# Designing a minibinder against a rubrerythrin diiron-binding domain protein

The target is a bacterial rubrerythrin diiron-binding domain-containing protein.

Target sequence: MHISKEDMKILLKSQQGELDVVLMYKALADVVKDKEDRETFKKLAAEEGHHAAVFHKLTQVNLKPKKKLAIIMPMLYKILGKKRLYPKIAEGEYKAGQNYGPVAEKFPEIESVKNDEIRHGDMVKGLL

Starting binder sequence: GPFFIGRAAWFLIIMFRELDEKRDFDEFGDEALDLLLELLDDDDDDDEATREVRRIVRRYIRQHGGDFDDDEEQ

Here is the predicted structure of the unmutated complex.
Amino acid sequence: MHISKEDMKILLKSQQGELDVVLMYKALADVVKDKEDRETFKKLAAEEGHHAAVFHKLTQVNLKPKKKLAIIMPMLYKILGKKRLYPKIAEGEYKAGQNYGPVAEKFPEIESVKNDEIRHGDMVKGLL
Amino acid sequence: GPFFIGRAAWFLIIMFRELDEKRDFDEFGDEALDLLLELLDDDDDDDEATREVRRIVRRYIRQHGGDFDDDEEQ
């Protein structure tokens, strides 16, 4: 096995995060008022599912998505609206891209995941 | 590093620090705040991000609980 225990922890946390974000984007798609926003969030959910599969191929561990983001984020959308919420989502995507930098150095297949997260942040900001 | 935090955790931290900094919790009703605490307290996965977000919400409620109770300043 060529994956260290420390690297496995990072990959498992990354896999879990991608799975949780799939649920988040699906839940947001169900509640947003704008048709373009809904379609964008459905696309994002699908792409984050592909990211989870990239990590799963490395870890070989089955994880269950957690519902916390999928419950909180629609609530925040209803309370704050898109103008307050979407920039915060985009910042989360950019931070994910930054955090994947060192991971991509060790696992080249993560480079496309890293670049996608930056593009995802731009996609969400583009809805404003 | 030894403090790697997954992206779900970063979403929560970024979101709730901004909510606190911009006073967005003032727009929440008591029911929304209670729901948040239940969600954050029922997490089987007690990670550092969840603990940080819980502290932020609890601090906000404490700062306003005294005001709401008309409590004895003793």

All structures and binding outcomes here are computed predictions rather than measurements.

## Variant 1

Where does swapping binder Ile14 to Met, Ala32 to Val and Leu36 to Val leave binding, relative to the starting design?

Prediction: Behind it. Met14 loses isoleucine's contact with target Lys95, and the shorter Val36 retreats from target Ile72 and Met75. Val32 reaches target Ile79, apparently too little compensation. The starting sequence remains the working design, on which the next swaps are made.

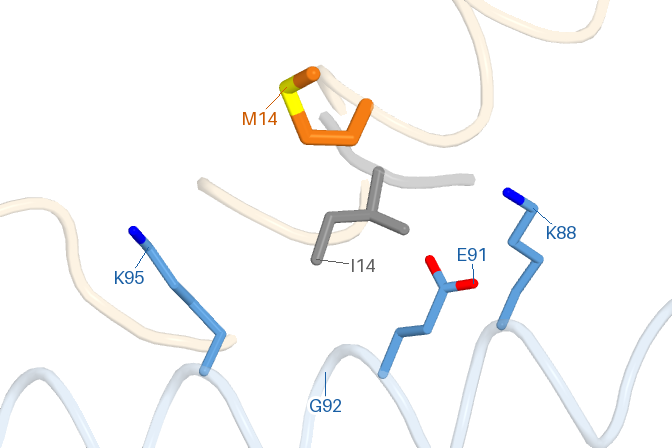
Ile14 to Met, with the old side chain gray, the new one orange, and target Lys88, Glu91, Gly92 and Lys95 blue. Each close-up shows one of several predicted models, with close polar atoms joined by dashes; a bond that most other predictions lack is treated as absent in the text.

## Variant 2

Do Pro2 to Phe, Ile5 to Glu and Arg7 to Lys give a stronger binder, a weaker binder or no change?

Prediction: A stronger binder, and all three swaps enter the working design. Lys7 keeps arginine's salt bridges to target Glu18, Glu48, Glu93 and Glu117, and its compact charged tip may fit this acidic cluster better. Positions 2 and 5 make little or no contact before or after, though no swap is tested alone.

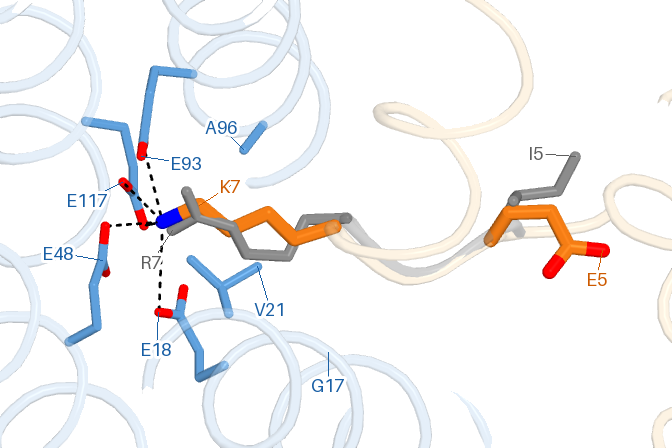
Arg7 to Lys and Ile5 to Glu, with target Glu18, Glu48, Glu93 and Glu117.

## Variant 3

With Ala8 to Pro and Leu36 to Ile, does binding drop?

Prediction: Yes, it drops. Pro8 adds target Gly17 and Leu69 to alanine's contact with Asp20, but proline lacks a backbone amide hydrogen and may strain the binder's first helix. Ile36 keeps target Met75 while losing Ile72.

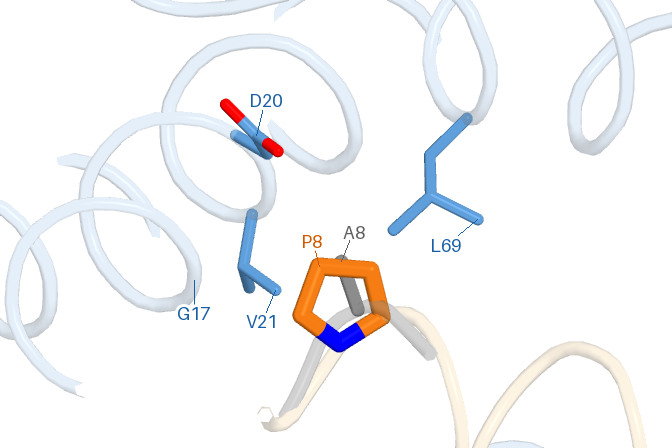
Ala8 to Pro, with target Gly17, Asp20, Val21 and Leu69.

## Variant 4

Would Ala8 to Pro, Ile14 to Phe and Phe16 to Leu be a step backward?

Prediction: Yes, binding worsens greatly. Pro8 touches more of the target than alanine, and Phe14 adds target Gly92 and Lys95, but Leu16 loses phenylalanine's contact with target Ile72. That hydrophobic loss, or proline in the helix, may outweigh the gains.

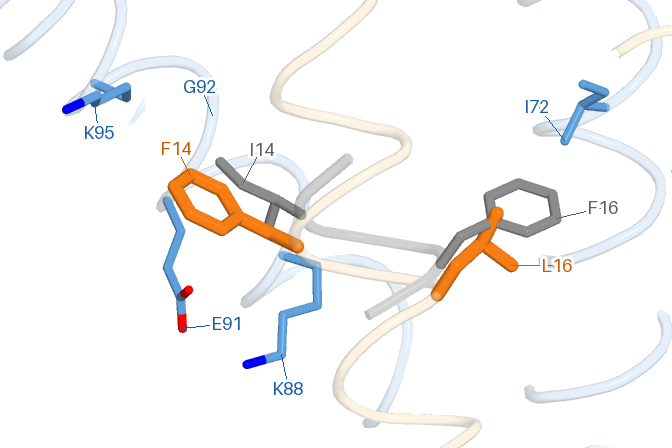
Ile14 to Phe and Phe16 to Leu, with target Ile72, Lys88, Glu91 and Lys95.

## Variant 5

Are Glu5 to Asp and Leu39 to Ile likely to hurt the interaction?

Prediction: No, it probably stays about the same. Both swaps conserve chemistry: position 5 remains an acid grazing target Lys13 and Asn99, and position 39 a hydrophobic side chain against target Ile71 and Ile72. Neither is kept.

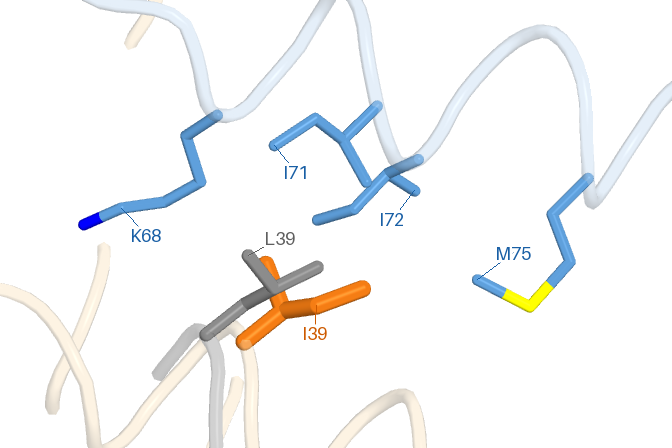
Leu39 to Ile, with target Lys68, Ile71, Ile72 and Met75.

## Variant 6

Where does a variant with Leu12 to Phe and Asp45 to Glu stand against the working design?

Prediction: Behind it. Phe12 spreads from target Leu69 onto Lys68 and Ile72, while the salt bridge from position 45 moves from target Lys68 to Lys66. Binder Phe11 loses target Val21, so the added ring may disturb its neighbour's fit.

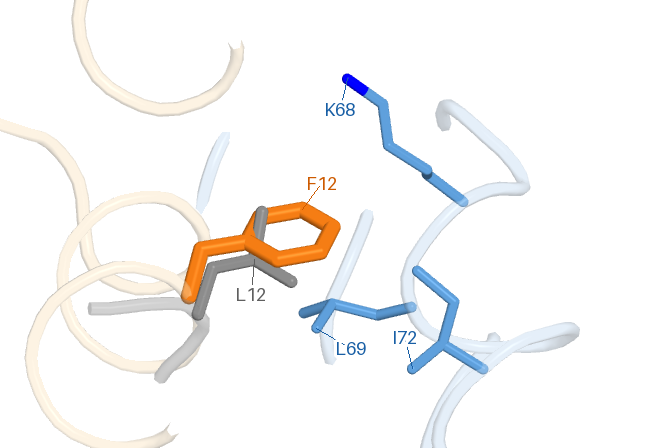
Leu12 to Phe, with target Lys68, Leu69 and Ile72.

## Variant 7

Is binding stronger, weaker or unchanged with Glu5 to Asp, Ala8 to Leu and Leu36 to Phe?

Prediction: Much weaker. Asp5 stays peripheral, Leu8 keeps target Asp20 and adds Leu69, and Phe36 retains target Ile72 and Met75. These contacts do not explain the fall, although extra bulk at 8 or 36 may crowd the interface.

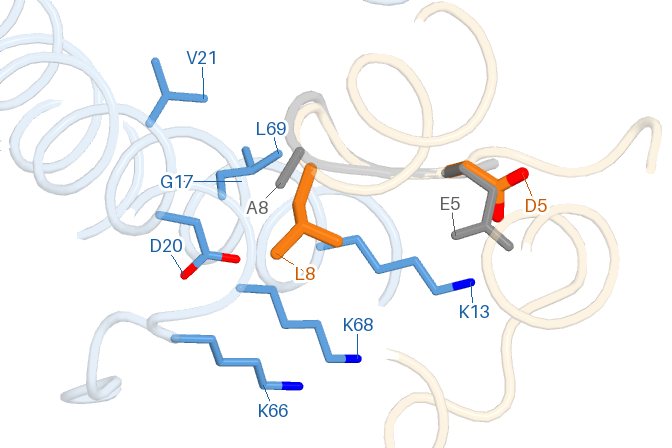
Ala8 to Leu and Glu5 to Asp, with target Lys13, Gly17, Asp20 and Leu69.

## Variant 8

Does binding drop with Phe4 to Leu, Phe11 to His and Phe16 to Ala?

Prediction: Yes, it falls. Phe4 lies against target Ile10, Lys13, Asn99 and Tyr100, with a backbone hydrogen bond to Lys13, whereas Leu4 only brushes that lysine. His11 gains a hydrogen bond to target Glu93 but loses Val21 and Met24, and Ala16 cannot reach target Ile72. Lost hydrophobic contact is a likely cause.

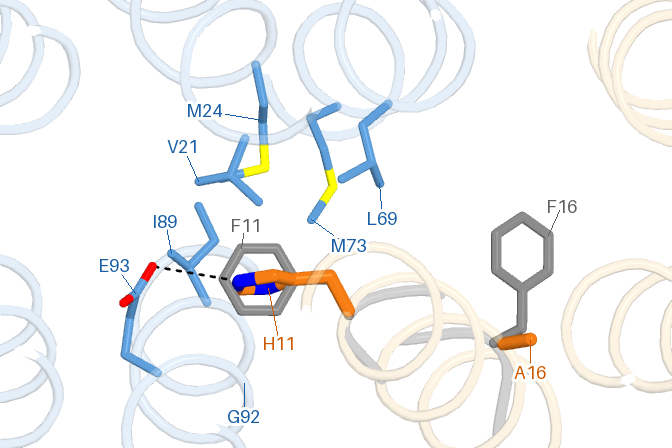
Phe11 to His and Phe16 to Ala, with target Val21, Met24, Leu69 and Glu93.

## Variant 9

Would Leu12 to Tyr and Leu35 to Phe set this binder back?

Prediction: Yes, binding worsens. Tyr12 meets target Leu69 as leucine does, and Phe35 presses closer to target Ile71 and Met75. However, binder Glu18 loses its salt bridge to target Lys88, and binder Thr50 its hydrogen bond to target Lys68, suggesting that the rings shift the fit.

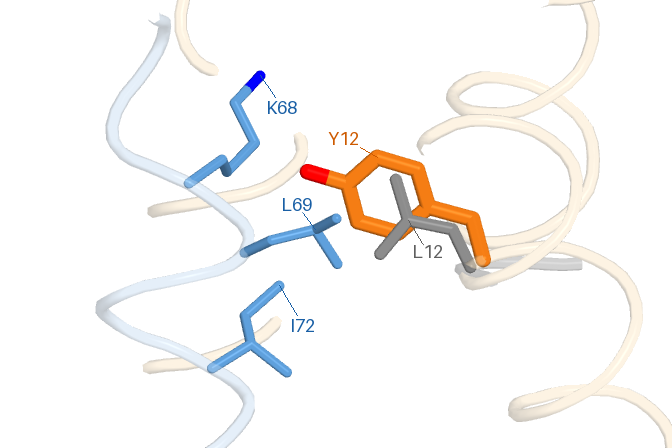
Leu12 to Tyr, with target Lys68, Leu69 and Ile72.

## Variant 10

Is the interaction likely to suffer from Phe4 to Ala, Gly6 to Arg and Phe28 to Leu?

Prediction: Yes, severely. Ala4 gives up the ring's contacts and the backbone hydrogen bond to target Lys13. Arg6 reaches target Lys13 and Gln16 but brings positive charge near target Lys66, which may repel it. Leu28 keeps target Ile79 and loses Leu76.

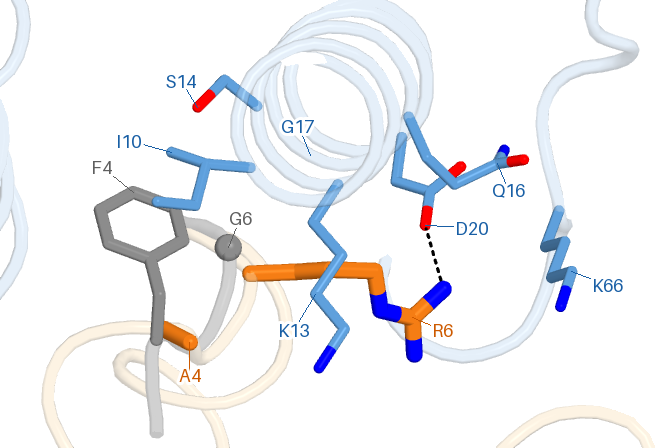
Phe4 to Ala and Gly6 to Arg, with target Ile10, Lys13, Gln16 and Lys66.

## Variant 11

Where do Phe4 to Pro and Ile14 to Ala place the binder relative to the working design?

Prediction: Behind it. Of phenylalanine's partners, Pro4 retains only target Ile10, while Ala14 loses target Lys88 and Glu91. Both replacements appear too short to cover these surfaces.

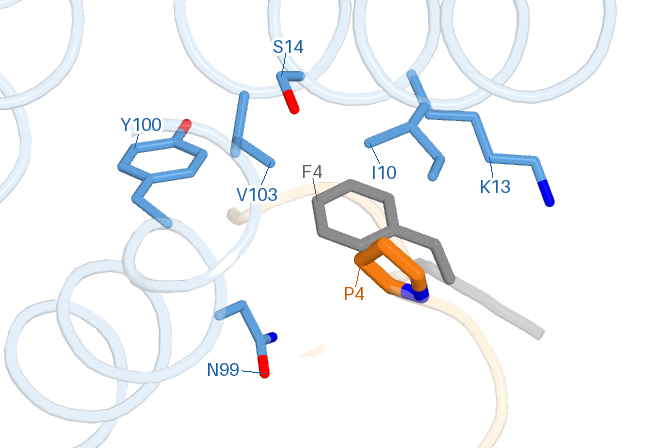
Phe4 to Pro, with target Ile10, Lys13, Asn99 and Tyr100.

## Variant 12

How would you sort Asp24 to Leu with Leu36 to Ile: stronger binder, weaker binder or no change?

Prediction: Stronger binder, and both swaps join the working design. Leu24 gives up a salt bridge to target Arg84 but stays against target Leu80, a natural partner for a hydrophobic side chain. Ile36 again keeps target Met75 and loses Ile72. Since Ile36 also appears in the unsuccessful variant 3, Leu24 is a plausible source of the gain, but it is not isolated.

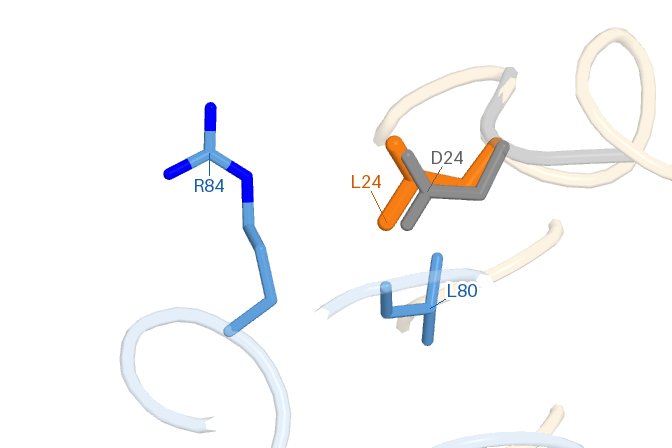
Asp24 to Leu, with target Leu80 and Arg84.

## Variant 13

With Ala8 to Pro and Met15 to Ala, does binding drop?

Prediction: Yes, sharply. Ala15 keeps target Lys88 but loses methionine's hydrophobic contact with target Leu76. Pro8 adds target Gly17, Val21 and Leu69, yet every variant carrying it falls behind, which suggests that its backbone cost exceeds the benefit.

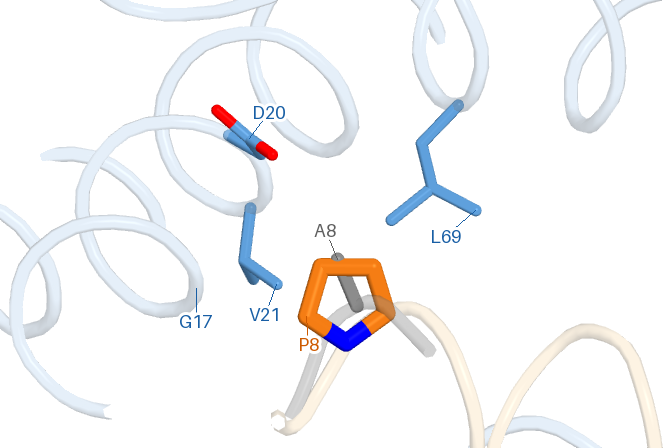
Ala8 to Pro, with target Gly17, Asp20, Val21 and Leu69.

## Variant 14

Would Phe4 to Gly, Met15 to Ala and Ala32 to Gln be a step backward?

Prediction: Yes, binding worsens. Gly4 merely skims target Lys13 and Ala15 hardly reaches target Leu76, so two likely anchors are gone. The longer Gln32 settles against target Met75, which alanine only grazes.

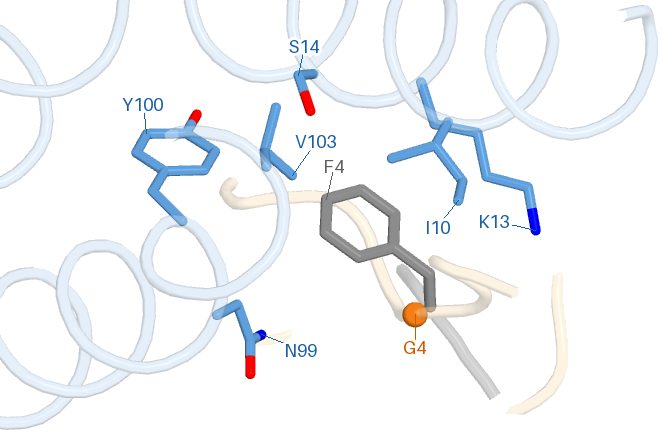
Phe4 to Gly, with target Ile10, Lys13, Asn99 and Tyr100.

## Variant 15

Are Phe4 to Gly and Met15 to Ala, by themselves, likely to hurt the interaction?

Prediction: Yes, they likely hurt it greatly. Positions 4 and 15 lose the same contacts as in variant 14. The only sequence difference is at position 32, so Gln32 appears to soften the damage in this background, perhaps through target Met75.

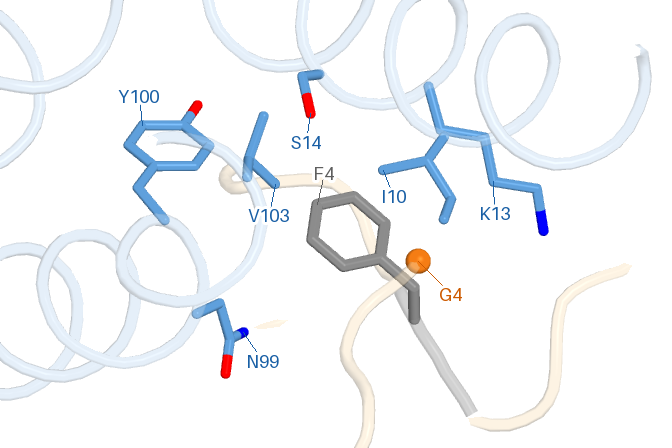
Phe4 to Gly, with target Ile10, Lys13, Asn99 and Tyr100.

## Variant 16

Do Lys22 to Gln and Phe28 to Leu make binding stronger, weaker or no different?

Prediction: Essentially no different, and neither swap is kept. Position 22 has no lasting target contact either way. Leu28 keeps target Leu76 and Ile79 and adds Leu80, so a ring seems unnecessary here. This hints that variant 10 suffers mainly from its other swaps.

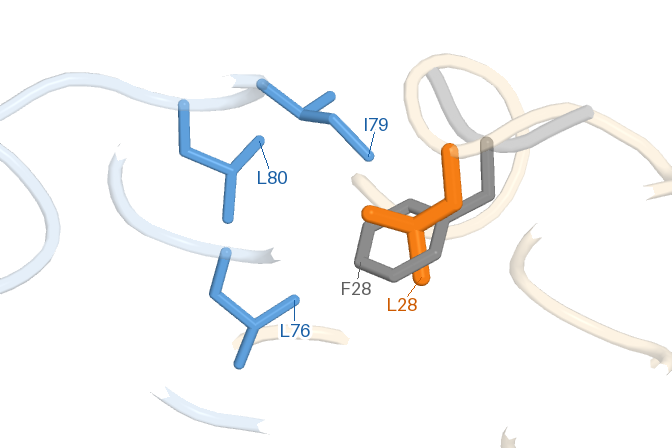
Phe28 to Leu, with target Leu76, Ile79 and Leu80.

## Variant 17

Does binding drop with Phe4 to Leu, Lys7 to Ala and Asp45 to Arg?

Prediction: Yes, steeply. The binder cannot be placed reliably, so its new contacts are unknown. Alanine cannot supply Lys7's salt bridges to the target's glutamates, and Arg45 puts a positive charge where aspartate pairs with target Lys66 and Lys68. Losing the Phe4 ring may compound this.

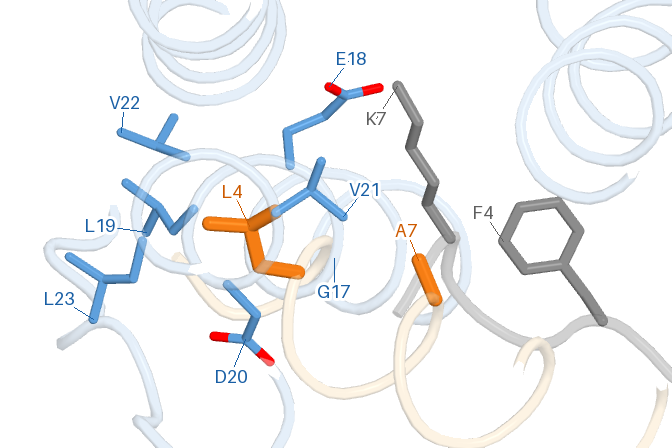
Phe4 to Leu and Lys7 to Ala, laid onto the earlier design's pose, with target Gly17, Glu18 and Val21.

## Variant 18

Would Met15 to Arg and Thr50 to Gln set the binder back?

Prediction: Yes, a long way, and no trustworthy bound arrangement emerges. Met15 sits against target Leu76 and Lys88, so arginine would plausibly face both a hydrophobic surface and a like charge. Thr50's hydrogen bond to target Lys68 may also be lost.

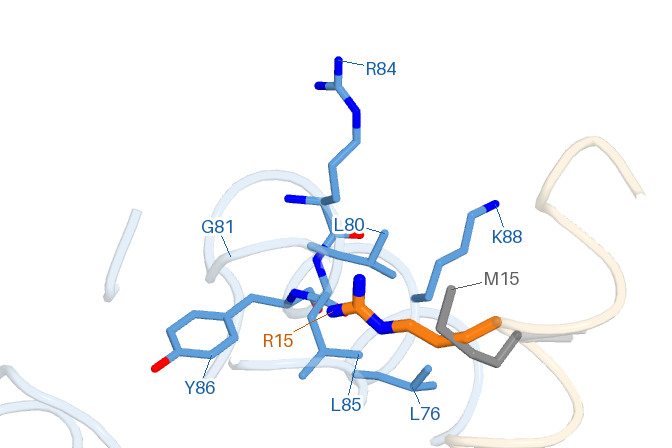
Met15 to Arg, laid onto the earlier design's pose, with target Leu76, Arg84, Leu85 and Lys88.

## Variant 19

Are Ala8 to Glu, Leu35 to Phe and Leu40 to Lys likely to harm binding?

Prediction: Yes, badly. Glu8 places a negative charge beside target Asp20, alanine's partner, probably causing repulsion. Phe35 trades target Met75 for Ile72, and Lys40 loses leucine's faint contact with target Lys68. Nearby, binder Leu39 lets go of target Ile71.

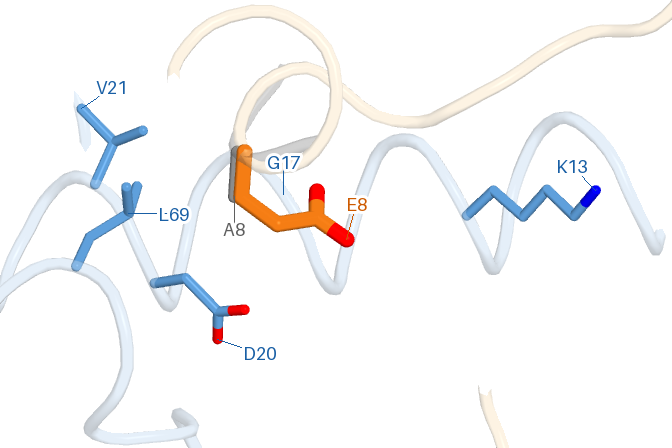
Ala8 to Glu, with target Gly17, Asp20 and Leu69.

## What does this target want from a binder?

The best design overall is variant 12, predicted to bind far better than the start. It carries Pro2 to Phe, Ile5 to Glu, Arg7 to Lys, Asp24 to Leu and Leu36 to Ile.

Final sequence: GFFFEGKAAWFLIIMFRELDEKRLFDEFGDEALDLILELLDDDDDDDEATREVRRIVRRYIRQHGGDFDDDEEQ

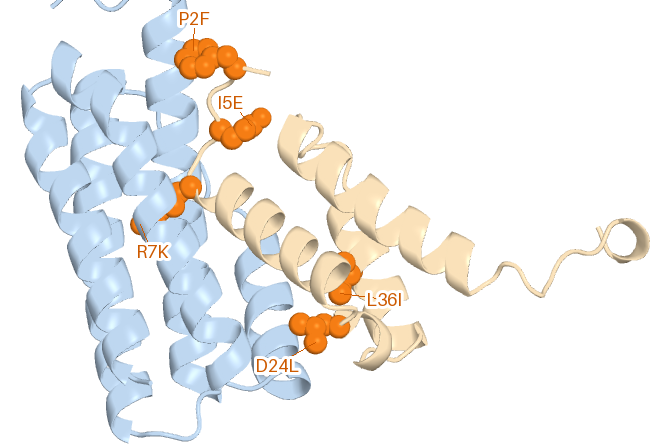
The final complex, with the target pale blue, the binder pale orange and side chains that differ from the start as orange spheres.

Because the swaps come in groups, preferences at single positions are inferences. The predictions favor a positive side chain at binder position 7, lysine in the best design, facing the target's glutamate cluster. Around it they favor hydrophobic anchors: aromatic Phe4, Phe11 and Phe16, with Ile14 and Met15.

Binder positions 24, 28, 35, 36 and 39 cover the target's hydrophobic stretch from Ile71 to Leu80 and suit nonpolar side chains, with leucine tolerated at 28 and isoleucine at 39. Binder Glu18, Asp45 and Thr50 provide polar partners for target lysines.

The predictions also favor keeping alanine at 8 and leucine at 12. They argue against proline, bulk or negative charge at 8, aromatic rings at 12 or 35, arginine near target lysines at 6, 15 or 45, and trimming the anchors. Extra contacts alone do not ensure better predicted binding: size, charge and backbone shape must suit the site.